A phenylalanine in a short loop between helices marks this site on a RelE/ParE family toxin from Weeksellaceae, part of a type II toxin-antitoxin system. The binder is a nanobody, numbered sequentially along its chain. Structures and binding outcomes alike are computed, not measured.

Target sequence: MVEKIIWTTQAKNELFDILDYWKNRNKSTIYSQKLFQLIQNQINLIILFPEIGRKTNFEDVRVKIIKEYLLFYEVKDSNLYILTIKSSKQNPNKFRIK

Starting nanobody: QVQLQESGGGLVQAGGSLTLSCAVSGLTFSRSAMGWFRQAPGKEREFVAAIDSRGGKTYYTDSVKGRFTISRDNAKNTVFLQMNSLKPEDTAVYYCAARESVLRGGKRVPISEAYWGQGTQVTVSS

Here is the predicted structure of the unmutated complex.
């Protein structure tokens, strides 16, 4: 199943930007902390049942909606790769993996 | 041979309650995460609830939080879904799922693929 969780550089940067956006908008870390906890909970669920995400146009890549965000991931070689996090208003068929 | 057998489905009026059961054999239940998924006609199968192997962590989709409760009895190799305050939108075929895994070096390592039951129909009428 899943031995470890690997965040791409793109996904790490996107997560940081999302959390920073809400901190600056709200002048508080409260929502950023709640959102981070929600994302962590969803990742733990994906570890248990990777099939909870919808299939995408890219083979082996799935997407899970978390609030207004789309978490793109795949399981490969017993690793869970967190590939990118996009706003749900973005076209999910246009994301790219490096 | 791994088998997952759902039961407890049926027809119920809105506001009513049902308890689904899933009996599991052919795997080590105490090392298995259990889940409930559902599929309404013309829709993709969606996640409902999950419980880890020790029963300490539960997960719910937002639309069922506060109304549904997942639990497990490791002595009976059975997972349950208590469904309260049922709505017509809850009408679906409900599937039990199991995934066996072990910890190795502090990391989860799978020892099986996911297994699925045949489903049980839940119909909520107004």

That phenylalanine is the target's Phe49, initially surrounded by the nanobody's Ala33, Phe37, Ala50 and Ala97. The nanobody's Phe47 rests on target Leu45 and Ile52, while its Arg99 forms a salt bridge with target Glu51 and a hydrogen bond to the backbone of target Leu48. Every change below is in the nanobody, and each variant is built on and compared with the best design so far.

Would changing Tyr59 to Arg and Ala98 to Thr make predicted binding worse or better? Far worse. In CDR2, Tyr59 lies against target Asn44, Leu45 and Leu48, while Ala98 in CDR3 grazes target Phe49. The variant cannot be placed reliably on the target. Replacing an aromatic ring with a charge beside two leucines may be costly, though either change could be responsible.

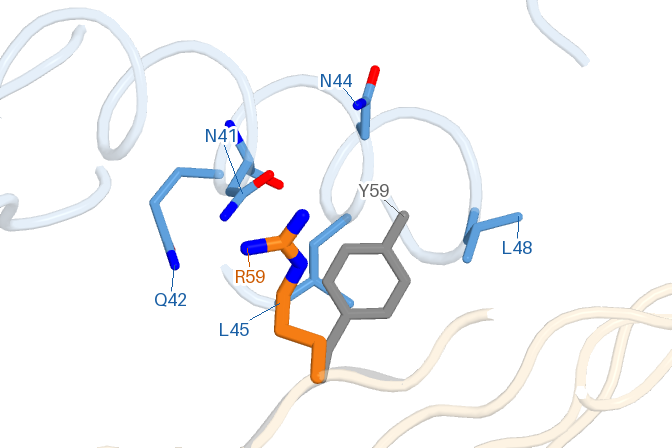
Tyr59 to Arg, overlaid on the earlier pose near target Asn44, Leu45 and Leu48, with the old side chain gray, the new one orange and target residues blue. Throughout, dashed lines are the polar contacts of just the one model drawn; only those that persist from model to model count as bonds in the text.

True or false: Arg54 to Ile with Ile111 to Gly strengthens predicted binding? True, and both are carried forward. Position 54 in CDR2 makes no lasting contact either way, and Gly111 in CDR3 only brushes target Met1. Elsewhere, the nanobody's Asp52 now meets target Leu48, and its Arg104 reaches target Met1 and Glu3. Glycine may let CDR3 settle differently, but the changes are not separated here.

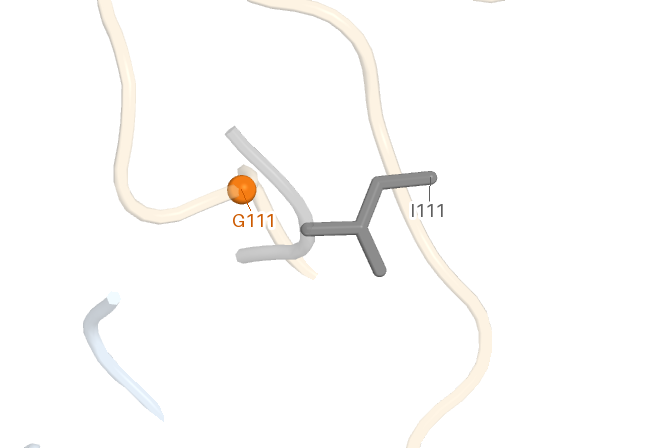
Ile111 to Gly, with no target residue near enough to draw.

Is the variant with Ser112 to Trp and Ala114 to Lys predicted to be a stronger binder or a weaker one? A weaker one. These CDR3 positions lose their light contacts with target Met1 and Glu51, respectively, and the nanobody's Val109 leaves Met1. Lysine could in principle pair with Glu51, but no salt bridge appears.

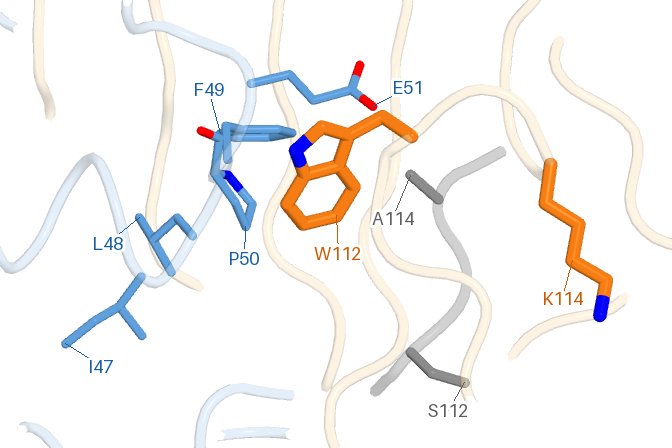
Ser112 to Trp and Ala114 to Lys near target Phe49, Pro50 and Glu51, with the old binder overlaid on the new pose.

Is the computed effect of Lys57 to Asn with Gly111 to Leu enhancing, neutral or detrimental? Detrimental. Lys57 in CDR2 hydrogen-bonds to target Asn41, which the shorter asparagine does not. Leu111 finds no partner, and the recently gained contacts of nanobody Asp52 and Arg104 disappear, as might happen if a side chain at 111 undoes the loop's rearrangement.

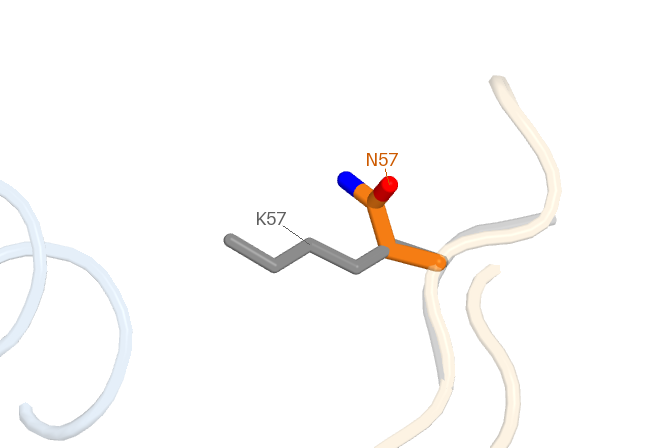
Lys57 to Asn, with the old binder overlaid on the new pose and no target residue in drawing range.

Would Arg108 to Trp and Ala114 to Leu be expected to hurt binding or help it? They help, and this becomes the best design so far. Position 108 in CDR3 stays clear of the target. Where Ala114 only skimmed target Glu51, leucine reaches target Phe49. That hydrophobic contact plausibly outweighs losing the salt bridge from Arg104 to target Glu3 and the contact of Val109 with target Met1, although Trp108 could contribute indirectly.

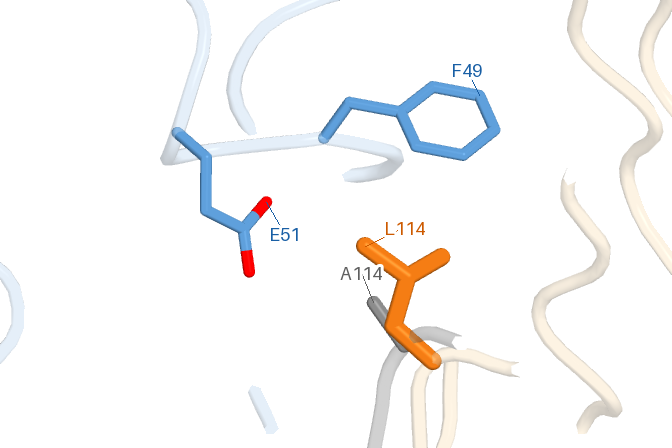
Ala114 to Leu beside target Phe49 and Glu51.

Is it true that Gly111 to Val improves modelled binding? No, binding weakens. Valine touches target Met1 as lightly as glycine does, but the whole nanobody shifts. Its Phe37 and Arg45 gain target Glu51 and its Glu44 meets target Lys55, while its Ala33 and Asp52 leave target Leu48 and its Phe47 leaves target Leu45. This lone change suggests that glycine's small size or backbone freedom supports the fit against those leucines.

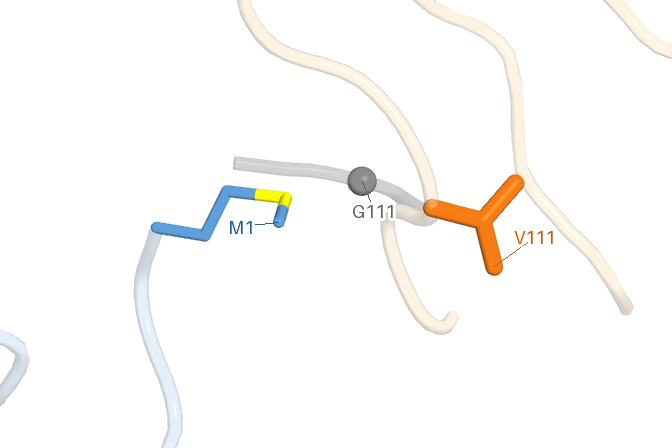
Gly111 to Val near target Met1, with the old binder overlaid on the new pose.

Which better describes the prediction for Pro110 to Gly with Gly111 to Ile, stronger or weaker? Much weaker. Pro110 in CDR3 sits against target Ile47, whereas Gly110 merely brushes target Met1 and Ile111 has no stable contact. The loop probably suffers from losing both a rigid hydrophobic ring and the flexible position after it.

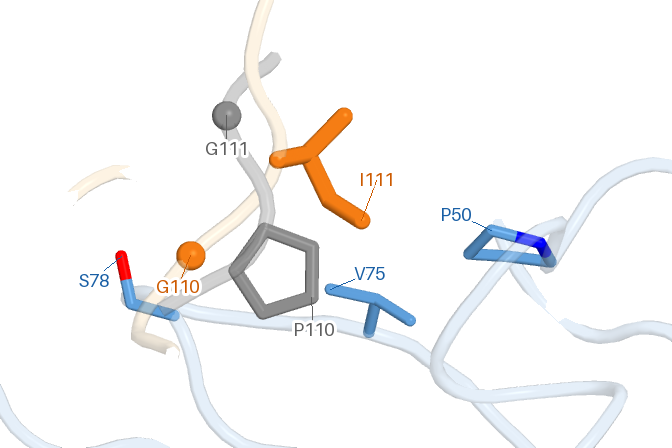
Pro110 to Gly and Gly111 to Ile near target Pro50, Val75 and Ser78, with the old binder overlaid on the new pose.

How do Val102 to Leu and Pro110 to Phe affect predicted affinity? They lower it. In CDR3, Leu102 gives up valine's faint contact with target Met1, and Phe110 lies on target Leu48 instead of Ile47. A larger hydrophobic side chain may be no substitute for proline's shape, though the two effects are entangled.

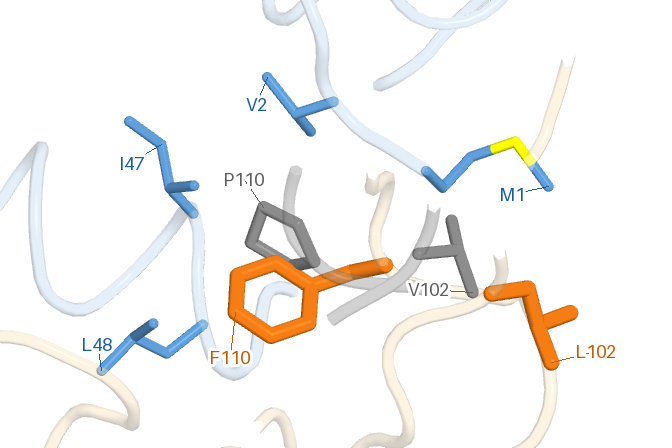
Pro110 to Phe and Val102 to Leu near target Met1, Val2, Ile47 and Leu48.

Hypothetically, would Ser53 to Trp make this nanobody worse at binding or better? Better, the prediction says, and the change is kept. Ser53 in CDR2 has no firm contact, but tryptophan's broad ring reaches target Leu48. The nanobody's Pro110 also gains Leu48 as its Asp52 withdraws, and its Val109 regains target Met1. Covering the leucine with nonpolar groups in place of a charged one likely explains the gain.

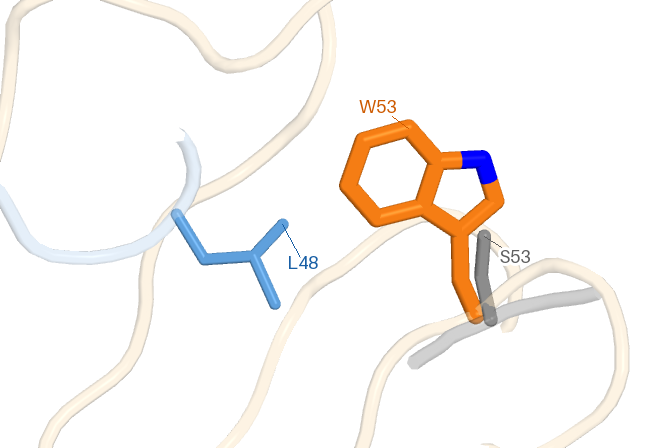
Ser53 to Trp beside target Leu48.

True or false: Asp52 to His with Pro110 to Lys tightens computed binding? False; it is far weaker. Asp52 in CDR2 only grazes target Leu48, while Pro110 covers target Ile47 and Leu48. Lysine would bring a charge to that greasy patch, but with no dependable pose for the variant, this explanation is tentative.

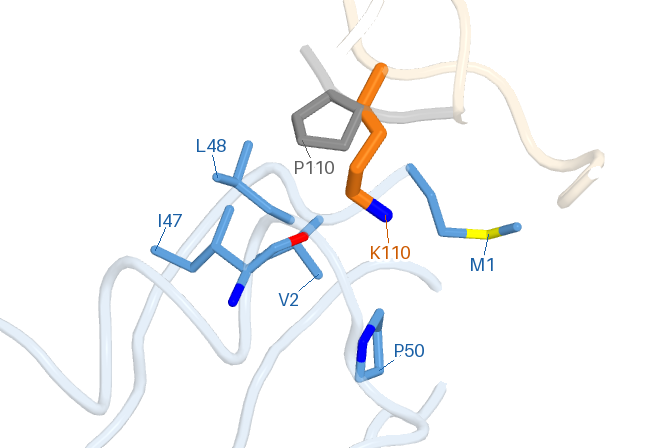
Pro110 to Lys near target Met1, Ile47 and Leu48.

Do Tyr59 to Trp and Ser112 to Gly give a stronger or a weaker binder in the model? A much weaker one. Trp59 keeps tyrosine's contacts with target Asn44, Leu45 and Leu48 and even hydrogen-bonds to target Asn41. However, Gly112 loses serine's contact with target Met1, and although Arg99 gains target Phe49, Ala33 leaves it and Trp53 leaves target Leu48. New hydrogen bonds apparently do not repay the disturbed packing.

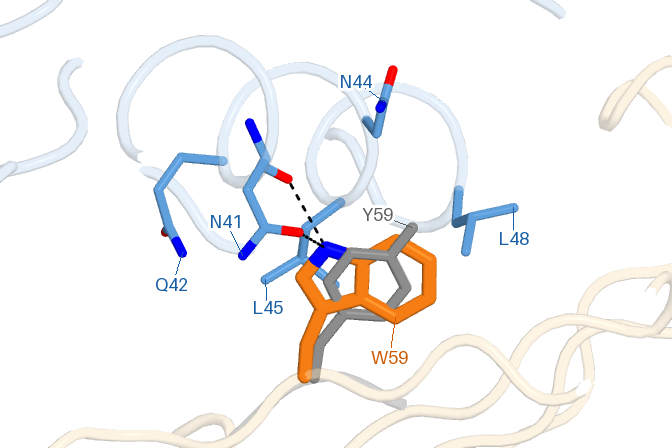
Tyr59 to Trp beside target Asn41, Asn44, Leu45 and Leu48.

Is Pro110 to Glu with Leu114 to Asn predicted to be enhancing, neutral or detrimental? Strongly detrimental. Glu110 trades target Ile47 and Leu48 for a backbone hydrogen bond to target Met1. Asn114 hydrogen-bonds to target Glu51 but no longer covers target Phe49. Trp53 and Arg104 also lose contacts. Polar groups seem poor replacements over this hydrophobic surface.

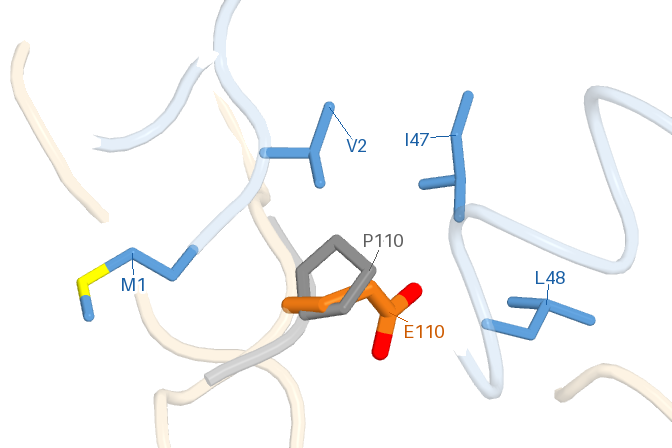
Pro110 to Glu near target Met1, Ile47 and Leu48.

Would Ala50 to Gly and Pro110 to Gly worsen or improve modelled binding? They worsen it greatly. Without its methyl group, position 50 in CDR2 scarcely reaches target Phe49. Gly110 forms a backbone hydrogen bond with target Met1 but abandons target Ile47 and Leu48. With Ala33 leaving Phe49 and Trp53 leaving Leu48 too, the interface probably lacks hydrophobic cover.

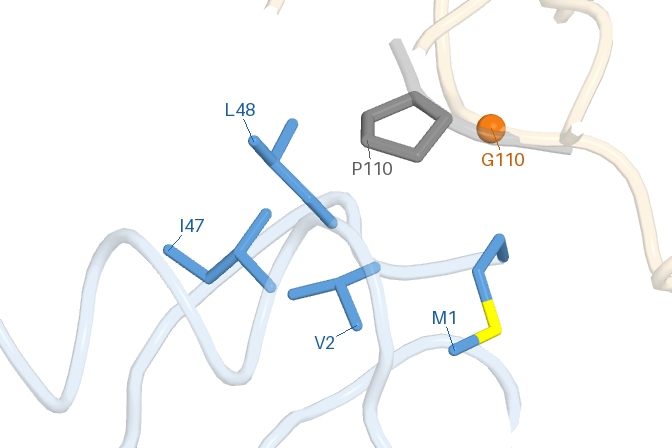
Pro110 to Gly near target Met1, Ile47 and Leu48.

Is it true that Arg104 to Val with Pro110 to Leu raises predicted affinity? No, it falls sharply. Leucine preserves proline's contacts with target Ile47 and Leu48, but the short Val104 in CDR3 loses arginine's reach to target Met1 and Glu3. Asp52 also replaces Trp53 against Leu48. Arginine's length and charge, proline's rigidity, or both may matter.

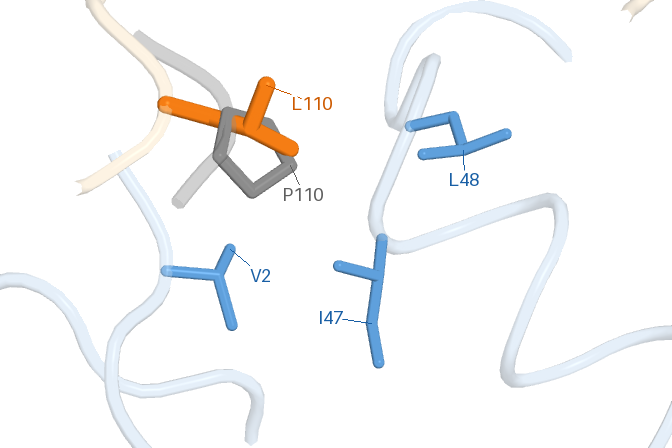
Pro110 to Leu beside target Val2, Ile47 and Leu48.

Is the Asp52 to Ser variant expected to bind more strongly or more weakly? Neither; it binds about equally, and Asp52 stays. Both side chains just skim target Leu48, suggesting that the negative charge matters little here.

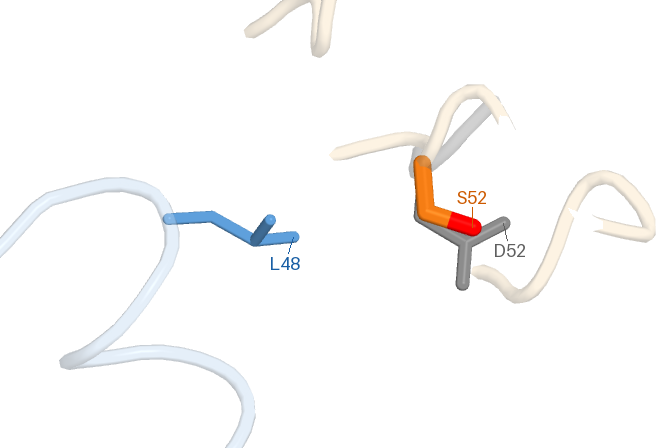
Asp52 to Ser beside target Leu48.

Does Ala97 to Phe enhance computed affinity, leave it alone or reduce it? It reduces it greatly. At the base of CDR3, phenylalanine turns a slight contact with target Phe49 into a firm one, and Arg99 joins it. Yet the nanobody's Phe37 loses Phe49 and its Trp53 loses target Leu48. The added ring seems to crowd an already occupied pocket.

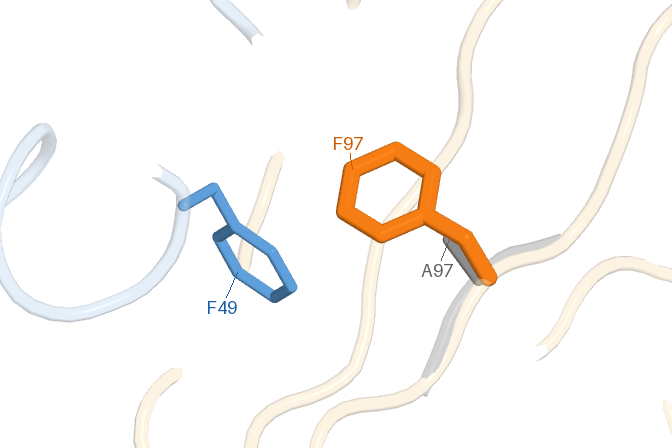
Ala97 to Phe beside target Phe49.

Would Met34 to Phe with Gly111 to Val make predicted binding worse or better? Far worse. Position 34 in CDR1 stays marginal to target Phe49, and Val111 loses touch with target Met1. The nanobody moves, separating its Phe37 from target Ile52 and its Tyr59 from target Asn44, and breaking the salt bridge from Arg99 to target Glu51. Val111 alone also shifted the pose, so it is a likely contributor.

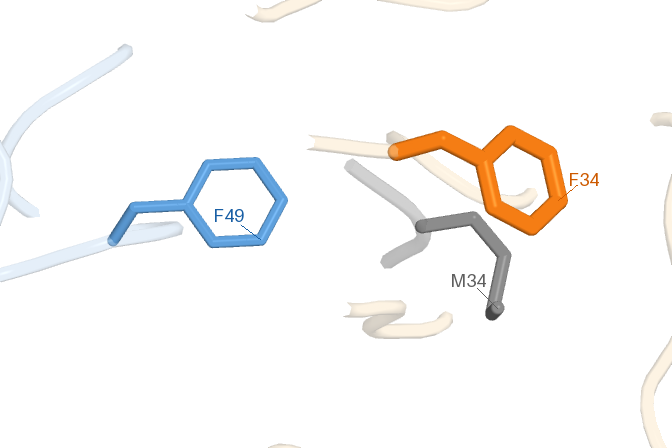
Met34 to Phe near target Phe49.

True or false: Ala50 to Trp with Arg104 to Asn strengthens modelled binding? False; it is much weaker, and no convincing pose emerges. Ala50 sits directly against target Phe49, where tryptophan probably has no room, and asparagine may be too short to reach target Met1 and Glu3 as arginine does.

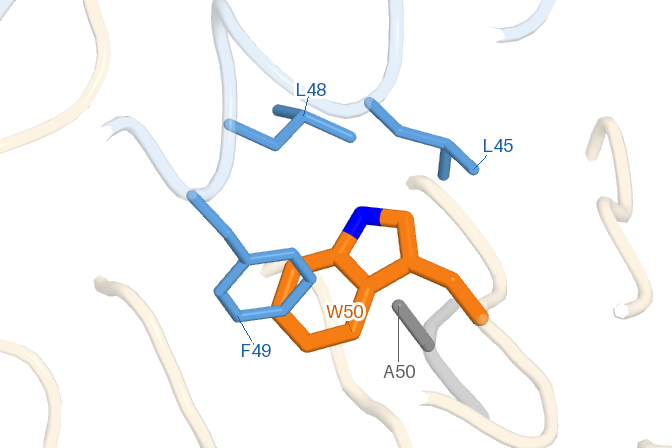
Ala50 to Trp near target Leu45, Leu48 and Phe49.

Do Trp53 to Pro and Ile54 to Asn yield a stronger or a weaker predicted binder? A far weaker one. Neither new residue holds on to the target. Target Leu48 loses both the tryptophan and nanobody Pro110, while Arg99 gains target Phe49. This fits the earlier benefit of Trp53, though proline might also distort CDR2.

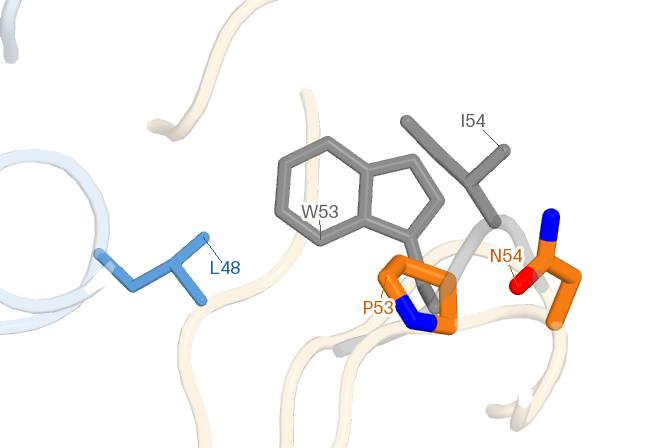
Trp53 to Pro and Ile54 to Asn near target Leu48.

The best design overall carries Ser53 to Trp, Arg54 to Ile, Arg108 to Trp, Ile111 to Gly and Ala114 to Leu. It is predicted to bind far better than the starting nanobody, with a confidently modelled interface.

Final nanobody: QVQLQESGGGLVQAGGSLTLSCAVSGLTFSRSAMGWFRQAPGKEREFVAAIDWIGGKTYYTDSVKGRFTISRDNAKNTVFLQMNSLKPEDTAVYYCAARESVLRGGKWVPGSELYWGQGTQVTVSS

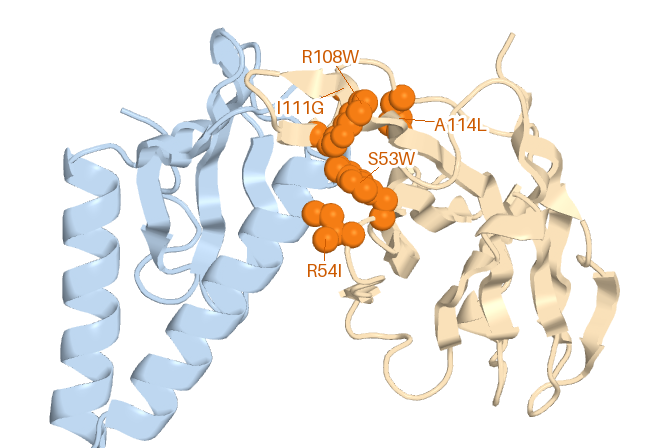
The final complex, with the target pale blue, the binder pale orange and side chains that differ from the start as orange spheres.

What does this target want from a binder? The predictions favor close hydrophobic cover of its Ile47, Leu48 and Phe49. Around Phe49, they favor small alanines at nanobody positions 33, 50 and 97, with Phe37 and Leu114 completing the pocket. Over Leu48 and its neighbors, they favor aromatic Trp53 and Tyr59 and a rigid Pro110 followed by Gly111, with nanobody Phe47 on target Leu45 and Ile52. Long, positive side chains suit the polar rim: Arg99 at target Glu51, Arg104 at target Met1 and Glu3, and Lys57 at target Asn41. The evidence is cleanest for Trp53, Gly111 and Ala97, each tested alone. The predictions disfavor crowding Phe49, adding a side chain at 111, and trading hydrophobic packing for hydrogen bonds or charge.